# Fitting a helical minibinder to a phage tail protein

A phenylalanine sits in a loop near the C terminus of the target, a phage tail protein from Cytophagales. Together with a neighbouring helical stretch rich in small residues, that loop forms the site for a 75-residue minibinder, which lays two helices across it. All structures and changes in binding described here come from computation, not from experiment.

Target sequence: MPTFIGEIKLFAGNFIPRGWLACEGQTLAISDYSGLAALIGTYYGGNGTSTFQLPDFRGKTPIGAGDGKDLTPRVLGQSGGLEIVTLQQTQIPAHNHMITSTPKVVNNLSADSTGEIKCVATAGGTQSPAKAFPAQTKKLTGDDIYSTDLTAATSAMNSAALEIETSLQGNIEVAVESVCGMTGGNLAHENMQPWLCMNYIINWDGIFPSRD

Starting binder sequence: GEEERKRKAMENLRYHLDDFKELAKNIKKANPDDPEFIEKVVDNAERDMRKYIEEMDLDDEEAEELIEELRELAN

A model of the two together, with the target as the first chain:
């Protein structure tokens, strides 16, 4: 079978065969390629009066034109897609971050102690201070029941003579500092499947294709 | 049969001629002072149509009428 004008095929050689052109989006004069211009028109560019353009397959994969089932309609000459993408905020799935918390404790507690030595505000019944409370004198002698000589104090008064109460005041303050670390670099990444580069070539010197 | 094949091929040749007519109309509208441009378009179109005529083994009288119609686009 002869080759048709407008036929596109893959060619593995390092040159373009006679009668063919590389599909690189070049602008061509209609007068030089009248048959090809008549077939592909300006679907791929050009002014349609003196020039037209070839498809540009450099770095691109072809898809079929038409209304595919459950797919976006595509028209001849349409192009799209991105070689490189950067994810945007709305494209990130719901996720969590690890949080490191460092507590800082400040202890403001204090203790106060109070005490008293009990006494009896009425007349005493003994002159002995051992295990007794201080008491009032009642006789004409006016005897001092206690001594100011602290070096002679070898006995203990009643254990109930001194009560010590300790109260605790203040609080403990806890401050927690939490740090949520950053993650991700927001960098672009490739969006290409594994690929192998070959030449896309288009015929301009063959025969017109028949229509139904 | 053979006659139907040639009739369909002739019909397709007329489709190609109609495509060249539309192309020539647009070229003449945009380039009224450049007769060499349209002449070159028609020369190449004739070559392409003659390749089709030969490949499909079409009748010379009918095919030449279409070629003459194509050549008139250059006038």
């Amino acid at each position: 079978m002869p080759t048709f004008i407008g036929e596109i095929k893959l060619f593995a050689g390092n040159f373009i065969p006679r009668g063919w052109l590389a599909c690189e989006g070049q602008t061509l004069a209609i007068s030089d390629y009248s048959g090809l211009a008549a077939l592909i028109g300006t679907y791929y560019g050009g002014n349609g009066t003196s020039t037209f353009q070839l498809p540009d397959f450099r770095g691109k994969t072809p898809i079929g034109a038409g209304d595919g089932k459950d797919l976006t309609p595509r028209v001849l000459g349409q192009s799209g897609g991105l070689e490189i993408v950067t994810l945007q905020q709305t494209q990130i799935p719901a996720h969590n971050h690890m949080i490191t918390s460092t507590p800082k404790v400040v202890n403001n507690l204090s203790a106060d102690s109070t005490g008293e030595i009990k006494c009896v505000a009425t007349a005493g019944g003994t002159q002995s201070p051992a295990k007794a409370f201080p008491a009032q004198t009642k006789k004409l002698t006016g005897d001092d029941i206690y001594s100011t000589d602290l070096t002679a104090a070898t006995s203990a008064m009643n254990s109930a003579a001194l009560e010590i109460e300790t109260s605790l005041q203040g609080n403990i303050e806890v401050a927690v500092e939490s740090v949520c670390g950053m993650t991700g670099g927001n960098l672009a990444h490739e969006n290409m499947q594994p690929w192998l580069c070959m030449n896309y070539i288009i015929n301009w010197d063959g025969i017109f294709p028949s229509r139904d | 049969g053979e006659e139907e094949r040639k009739r369909k091929a002739m019909e397709n040749l007329r489709y190609h001629l109609d495509d060249f007519k539309e192309l020539a109309k647009n070229i003449k509208k945009a380039n009224p002072d450049d007769p060499e441009f349209i002449e070159k378009v028609v020369d190449n179109a004739e070559r392409d149509m003659r390749k089709y005529i030969e490949e499909m083994d079409l009748d010379d009288e009918e095919a030449e009428e279409l070629i003459e119609e194509l050549r008139e686009l250059a006038n």

Each step makes one or more swaps in the parent, the best binder so far, and is judged against it.

## 1. Ala45Asp/Lys51Pro

Predicted binding is greatly reduced, and the variant has no reliable pose. In the parent's second helix, Ala45 only grazes target Ser34, while Lys51 makes a salt bridge and a backbone hydrogen bond with target Asp205 and rests on target Ile207. Proline cannot supply that charge and tends to break helices, and aspartate may be awkward so near the target surface. Either swap could be responsible.

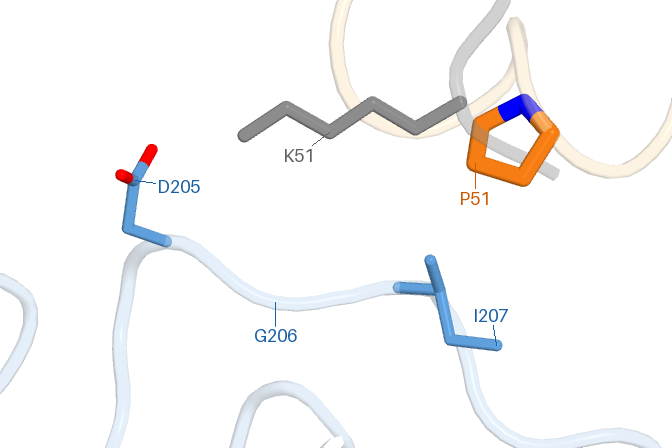
Lys51Pro near target Asp205, Gly206 and Ile207, with the variant overlaid on the parent's pose; in close-ups the old side chain is gray, the new one orange and the target's residues blue. Dashes in these pictures mark polar contacts in a single prediction; the text follows the consensus of the predictions, so the two can differ.

## 2. Phe37Gly/Lys40Asn

The modelled interaction gets weaker, and the binder's placement becomes uncertain. On the second helix, Phe37 lies against target Ser31 and Ser50, and Lys40 touches target Ser31 and pairs with target Asp32. Glycine removes the ring and loosens a helix, while asparagine lacks the charge for a salt bridge. Both losses plausibly matter.

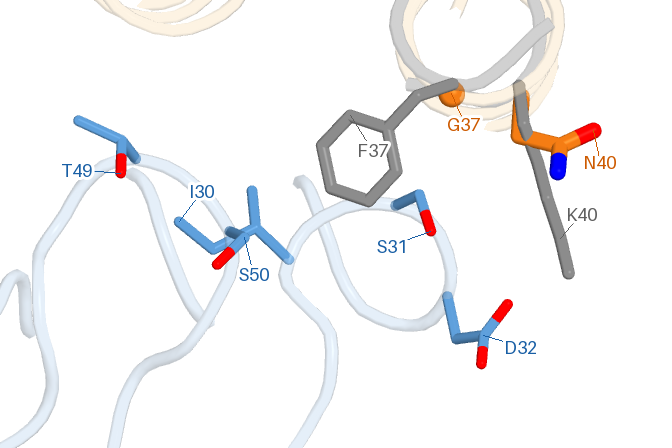
Phe37Gly/Lys40Asn with target Ile30, Ser31, Asp32, Thr49 and Ser50.

## 3. Glu39Arg

Predicted binding is essentially unchanged, so the parent stays. Neither residue at this second-helix position makes steady contact with the target, which probably explains why reversing the charge is tolerated.

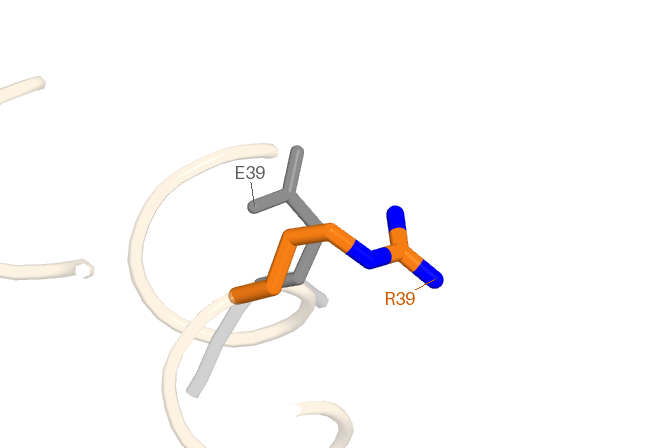
Glu39Arg, with no target residue near enough to draw.

## 4. Asp48Trp/Glu55Leu

This pair makes the modelled interaction much weaker and leaves no dependable pose. In the parent's second helix, Asp48 fits against target Ile5 and Phe208 and hydrogen-bonds to the backbone of target Gly35. Glu55 lies on target Pro2 and Ile207. Such nonpolar neighbours might seem to invite hydrophobic swaps, but tryptophan may simply be too large. Its effect cannot be separated from the leucine's.

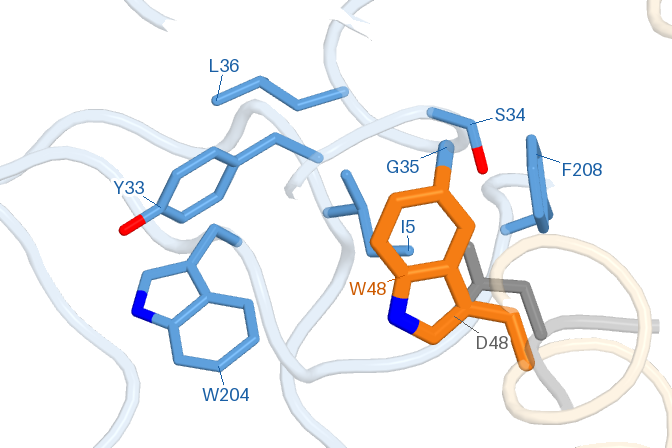
Asp48Trp among target Ile5, Tyr33, Ser34, Gly35, Leu36, Trp204 and Phe208.

## 5. Lys40Glu

Predicted binding is reduced, with no well-defined placement. The swap replaces the lysine's salt bridge partner role with a negative charge near target Asp32, which is itself negative. Together with step 2, this suggests that the starting design benefits from a positive charge here.

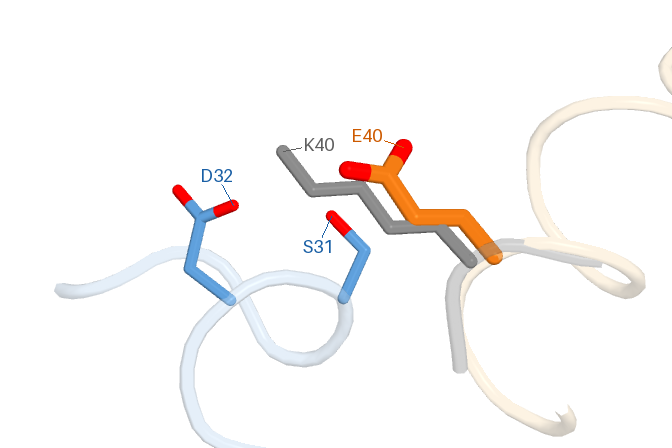
Lys40Glu beside target Ser31 and Asp32.

## 6. Asp19Leu

Predicted binding is greatly improved, and this variant becomes the parent. Asp19, on the first helix, forms a salt bridge with target Arg211, whereas leucine settles against target Ala38. An exposed ion pair often contributes little because water competes for both charges, so covering a nonpolar surface may be the better trade.

The neighbours adjust too. Binder Leu13 reaches target Phe208, His16 meets target Leu39, and Asn12 hydrogen-bonds to the backbone of target Pro209. Binder Asn12 and Tyr52 give up their contacts with target Ser210.

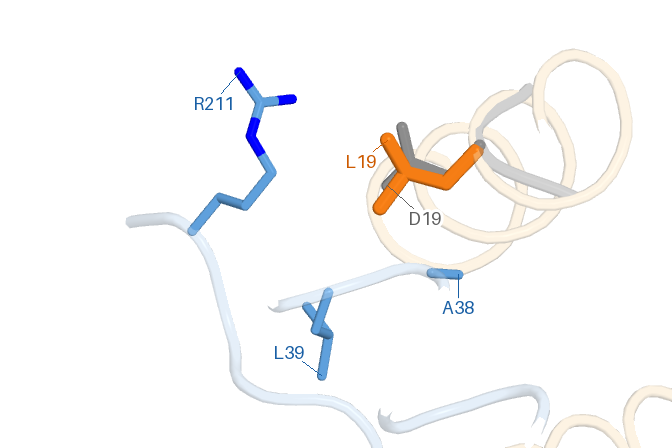
Asp19Leu with target Ala38, Leu39 and Arg211.

## 7. Leu23Phe

The modelled interaction gets much weaker. Leu23, on the first helix, sits against target Ile30 and Ala38. Phenylalanine keeps those partners and adds target Ala37, and new contacts appear at binder Asn31 and Asp48. However, binder Phe20 loses target Ser34 and Gly35, and His16 loses target Leu39. The larger ring seems to prop the helix away from its seat.

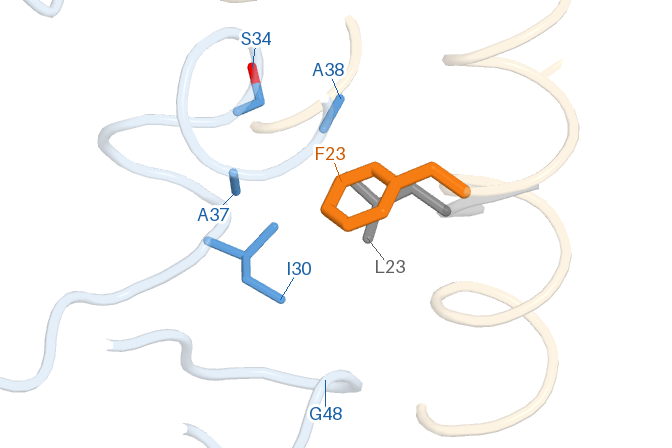
Leu23Phe facing target Ile30, Ser34, Ala37, Ala38 and Gly48.

## 8. Phe20Val/Ala45Thr

A large reduction in predicted binding follows. The ring of Phe20 extends from the first helix across target Ser34, Gly35, Ala38 and Phe208, but valine scarcely reaches even the alanine. Binder Leu13 and His16 also lose contacts. Thr45 gains a hydrogen bond to target Ser34, and binder Asn12 and Leu19 find new partners, without making up the difference. The missing ring is the likely cause, although threonine may contribute.

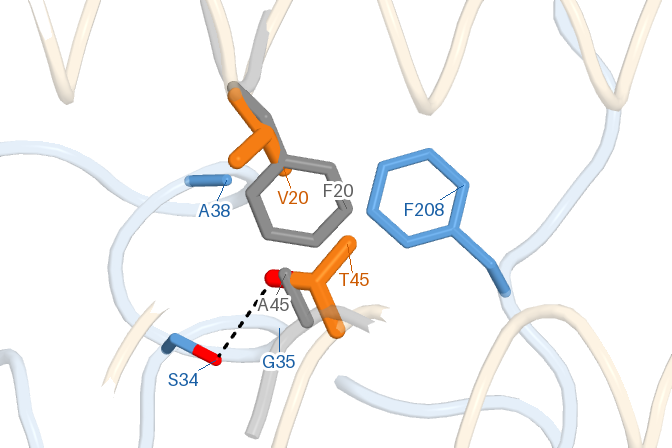
Phe20Val/Ala45Thr with target Ser34, Gly35, Ala38 and Phe208.

## 9. Ala45Pro

Predicted binding is sharply reduced, and no reliable pose emerges. Alanine only brushes target Ser34, so little side-chain contact is at stake. Proline lacks a backbone NH and probably distorts the second helix. Aspartate and threonine, from steps 1 and 8, are also larger than alanine and less suited to helices, though neither is tested alone.

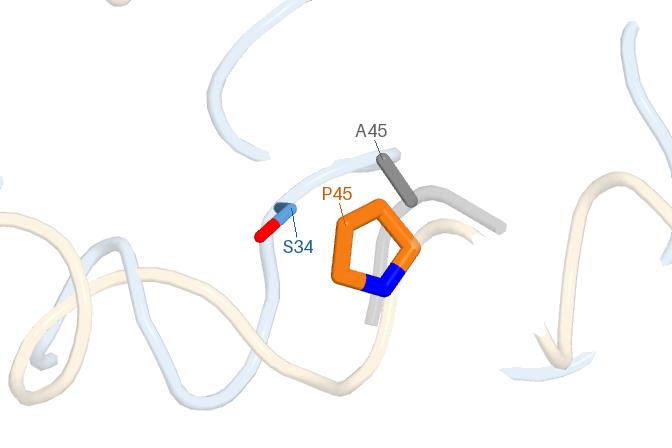
Ala45Pro beside target Ser34, with the variant overlaid on the parent's pose.

## 10. Lys8Pro/Ile27Val

Here the modelled interaction gets weaker. Both swaps lie in the first helix. Lys8 has a glancing contact with target Asp212 that proline does not keep, and shortening Ile27 to valine shifts its contact from target Thr49 to Ile30. Binder Asn31, Arg47 and Asp48 gain contacts, so the interface offers no clear explanation. Proline may be disturbing the helix.

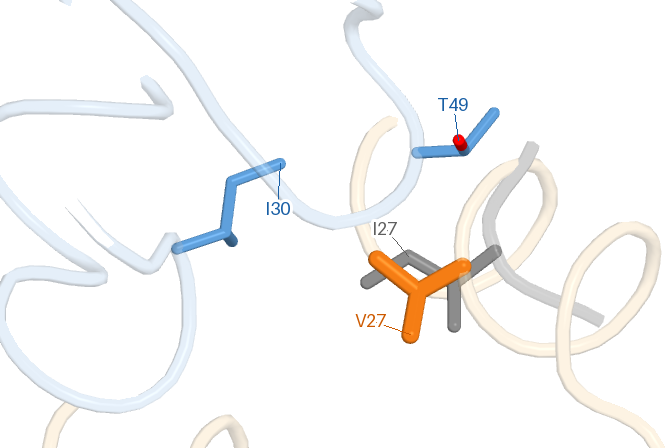
Ile27Val with target Ile30 and Thr49.

## 11. Asn12Ile/Tyr15Arg

Predicted binding is strongly reduced, and the pose becomes unreliable. These first-helix residues hold the target's C-terminal loop: Asn12 hydrogen-bonds to the backbone of Pro209, and Tyr15 lies against Arg211. Isoleucine's side chain cannot form that bond, and the new arginine would approach a like charge. The pairing leaves their shares unknown.

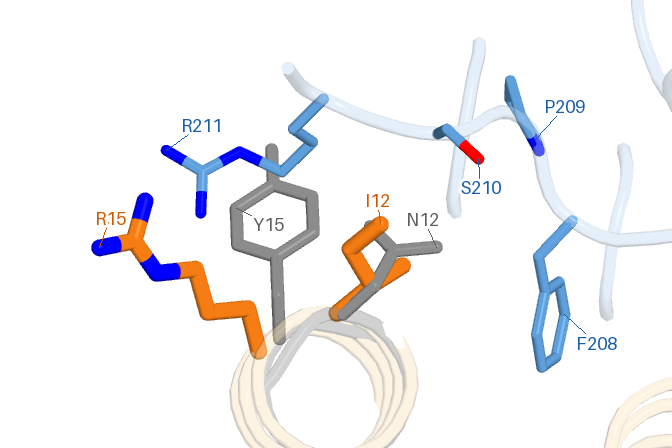
Asn12Ile/Tyr15Arg near target Phe208, Pro209, Ser210 and Arg211, with the variant overlaid on the parent's pose.

## 12. Tyr15Asp

The modelled interaction becomes much weaker, with no trustworthy placement. Aspartate could in principle pair with target Arg211, but it is short and lacks tyrosine's broad face. Since variants with either charge here fare poorly, the arginine appears to favor a ring to lie against.

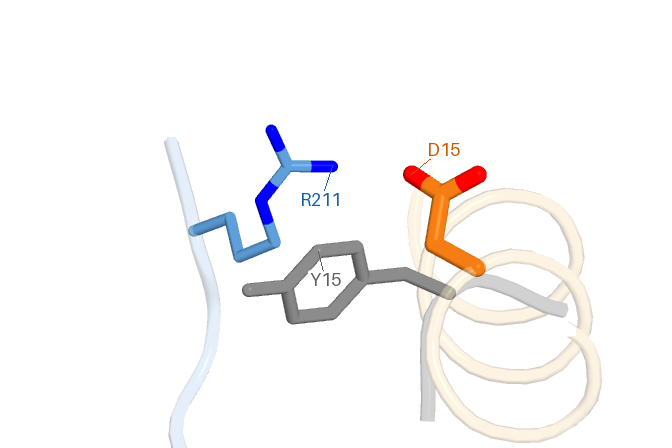
Tyr15Asp beside target Arg211, with the variant overlaid on the parent's pose.

## 13. Asn44Asp/Asp48Val

Predicted binding is improved, and both swaps pass into the new parent. On the second helix, Asn44 only skims target Ser31, Asp32 and Ser34. Aspartate engages that Ser34 closely, hydrogen-bonding to both its side chain and its backbone. Val48 gives up the hydrogen bond to target Gly35 but stays against target Phe208, offering a compact nonpolar group where the tryptophan of step 4 may not fit.

The backbone hydrogen bond to target Ser34 moves from binder Val41 to Ala45. Binder Arg47 gains a salt bridge with target Asp205, while His16 loses some packing against target Pro209. Neither swap can take the credit alone.

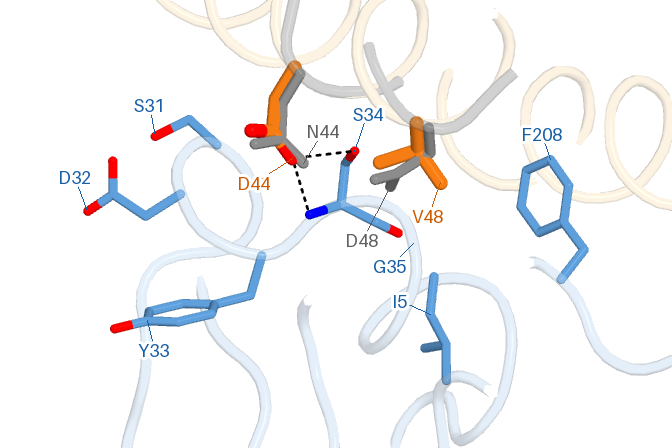
Asn44Asp/Asp48Val with target Ile5, Ser31, Asp32, Tyr33, Ser34, Gly35 and Phe208.

## 14. Leu23Phe

On the new parent, predicted binding is again greatly reduced. The ring adds target Ala37 to the leucine's contacts, but binder Leu19 and Phe20 both lose target Ala38, and Phe20 also loses target Gly35. Seeing this in two backgrounds supports the inference that extra bulk here displaces its neighbours.

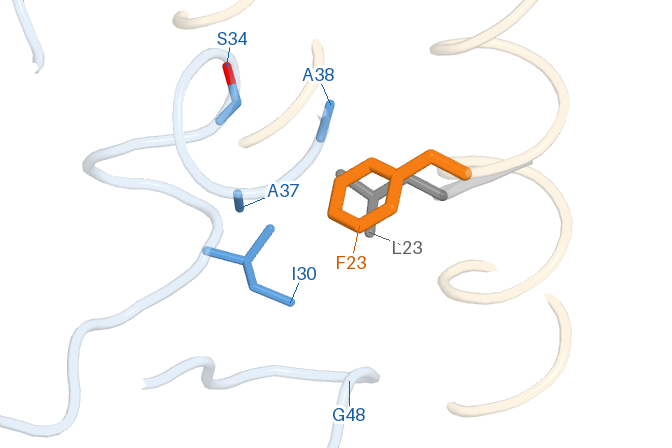
Leu23Phe in the new parent, facing target Ile30, Ser34, Ala37, Ala38 and Gly48.

## 15. Asn12Leu

This swap leaves the modelled interaction much weaker. Leucine rests on target Ser210 but cannot replace the asparagine's hydrogen bond to the backbone of target Pro209. Binder His16 loses its own bond to that backbone, and Leu19 leaves target Ala38. As with isoleucine in step 11, a nonpolar side chain seems unable to anchor the loop.

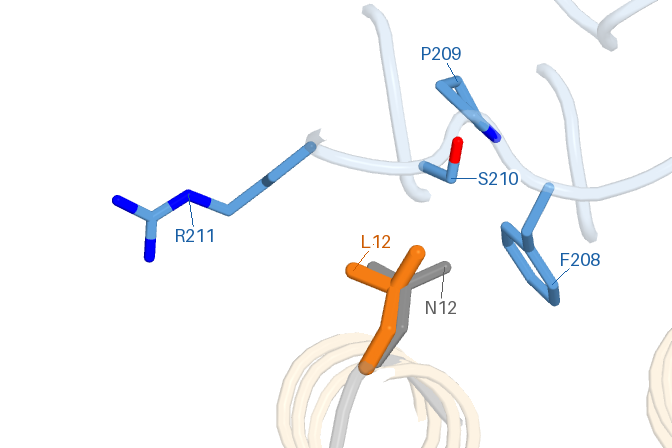
Asn12Leu with target Phe208, Pro209, Ser210 and Arg211.

## 16. Asp18Glu

Predicted binding stays about the same, and the parent is retained. Neither acidic side chain at this first-helix position touches the target steadily. Binder Leu19 loses its contact with target Ala38, apparently at little cost by itself.

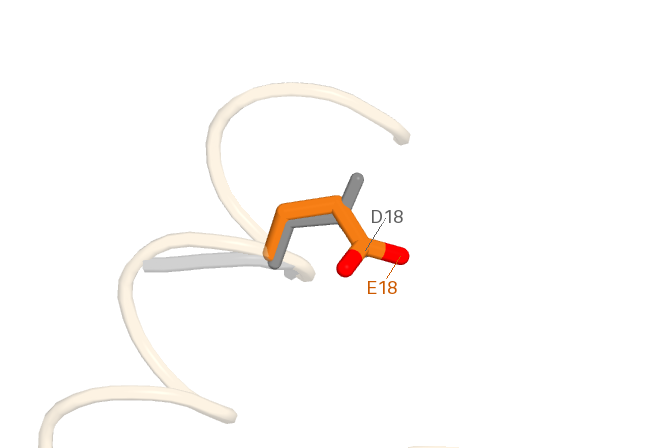
Asp18Glu, with no target residue near enough to draw.

## What this target wants

The best design comes from step 13 and carries Asp19Leu/Asn44Asp/Asp48Val. Its predicted binding is greatly improved over the start, and its interface is modelled with confidence.

Final binder sequence: GEEERKRKAMENLRYHLDLFKELAKNIKKANPDDPEFIEKVVDDAERVMRKYIEEMDLDDEEAEELIEELRELAN

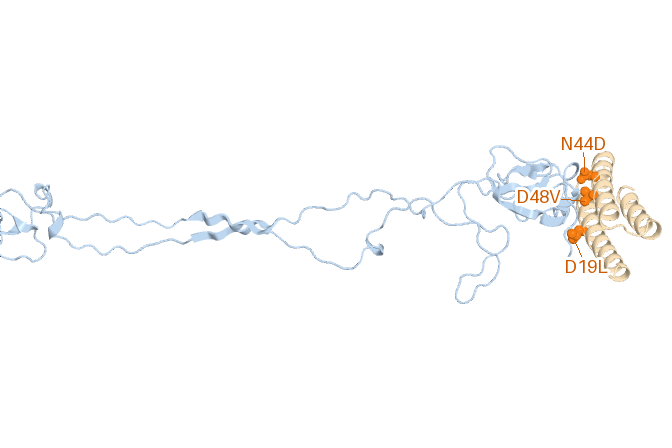
The final complex, with the target pale blue, the binder pale orange and the side chains that differ from the start as orange spheres.

The predictions favor a closely fitted, largely nonpolar centre. Binder Phe20 spans the target's helical stretch and Phe208, whose ring is also lined by binder Leu13, His16, Val48, Met49 and Tyr52. Leucines at binder positions 19 and 23 suit the surface around target Ala38, and binder Ile27, Phe37 and Val41 extend the cover toward target Ile30, Ser31 and Thr49.

Around that centre, the models favor specific partners: hydrogen-bond donors at binder positions 12 and 16 for the backbone of target Pro209, an aromatic ring at 15 for target Arg211, an acceptor at 44 for target Ser34, and positive charges at 47 and 51 for target Asp205. Lysine is favored at binder position 40 in the starting design, although it is not among the final contacts. Binder positions 18 and 39 tolerate the swaps tried.

The predictions argue against proline within the helices, extra bulk at binder position 23, nonpolar side chains at 12 and charges at 15. On the less direct evidence of paired swaps, they also disfavor removing the rings at 20 and 37 or placing a very large residue at 48.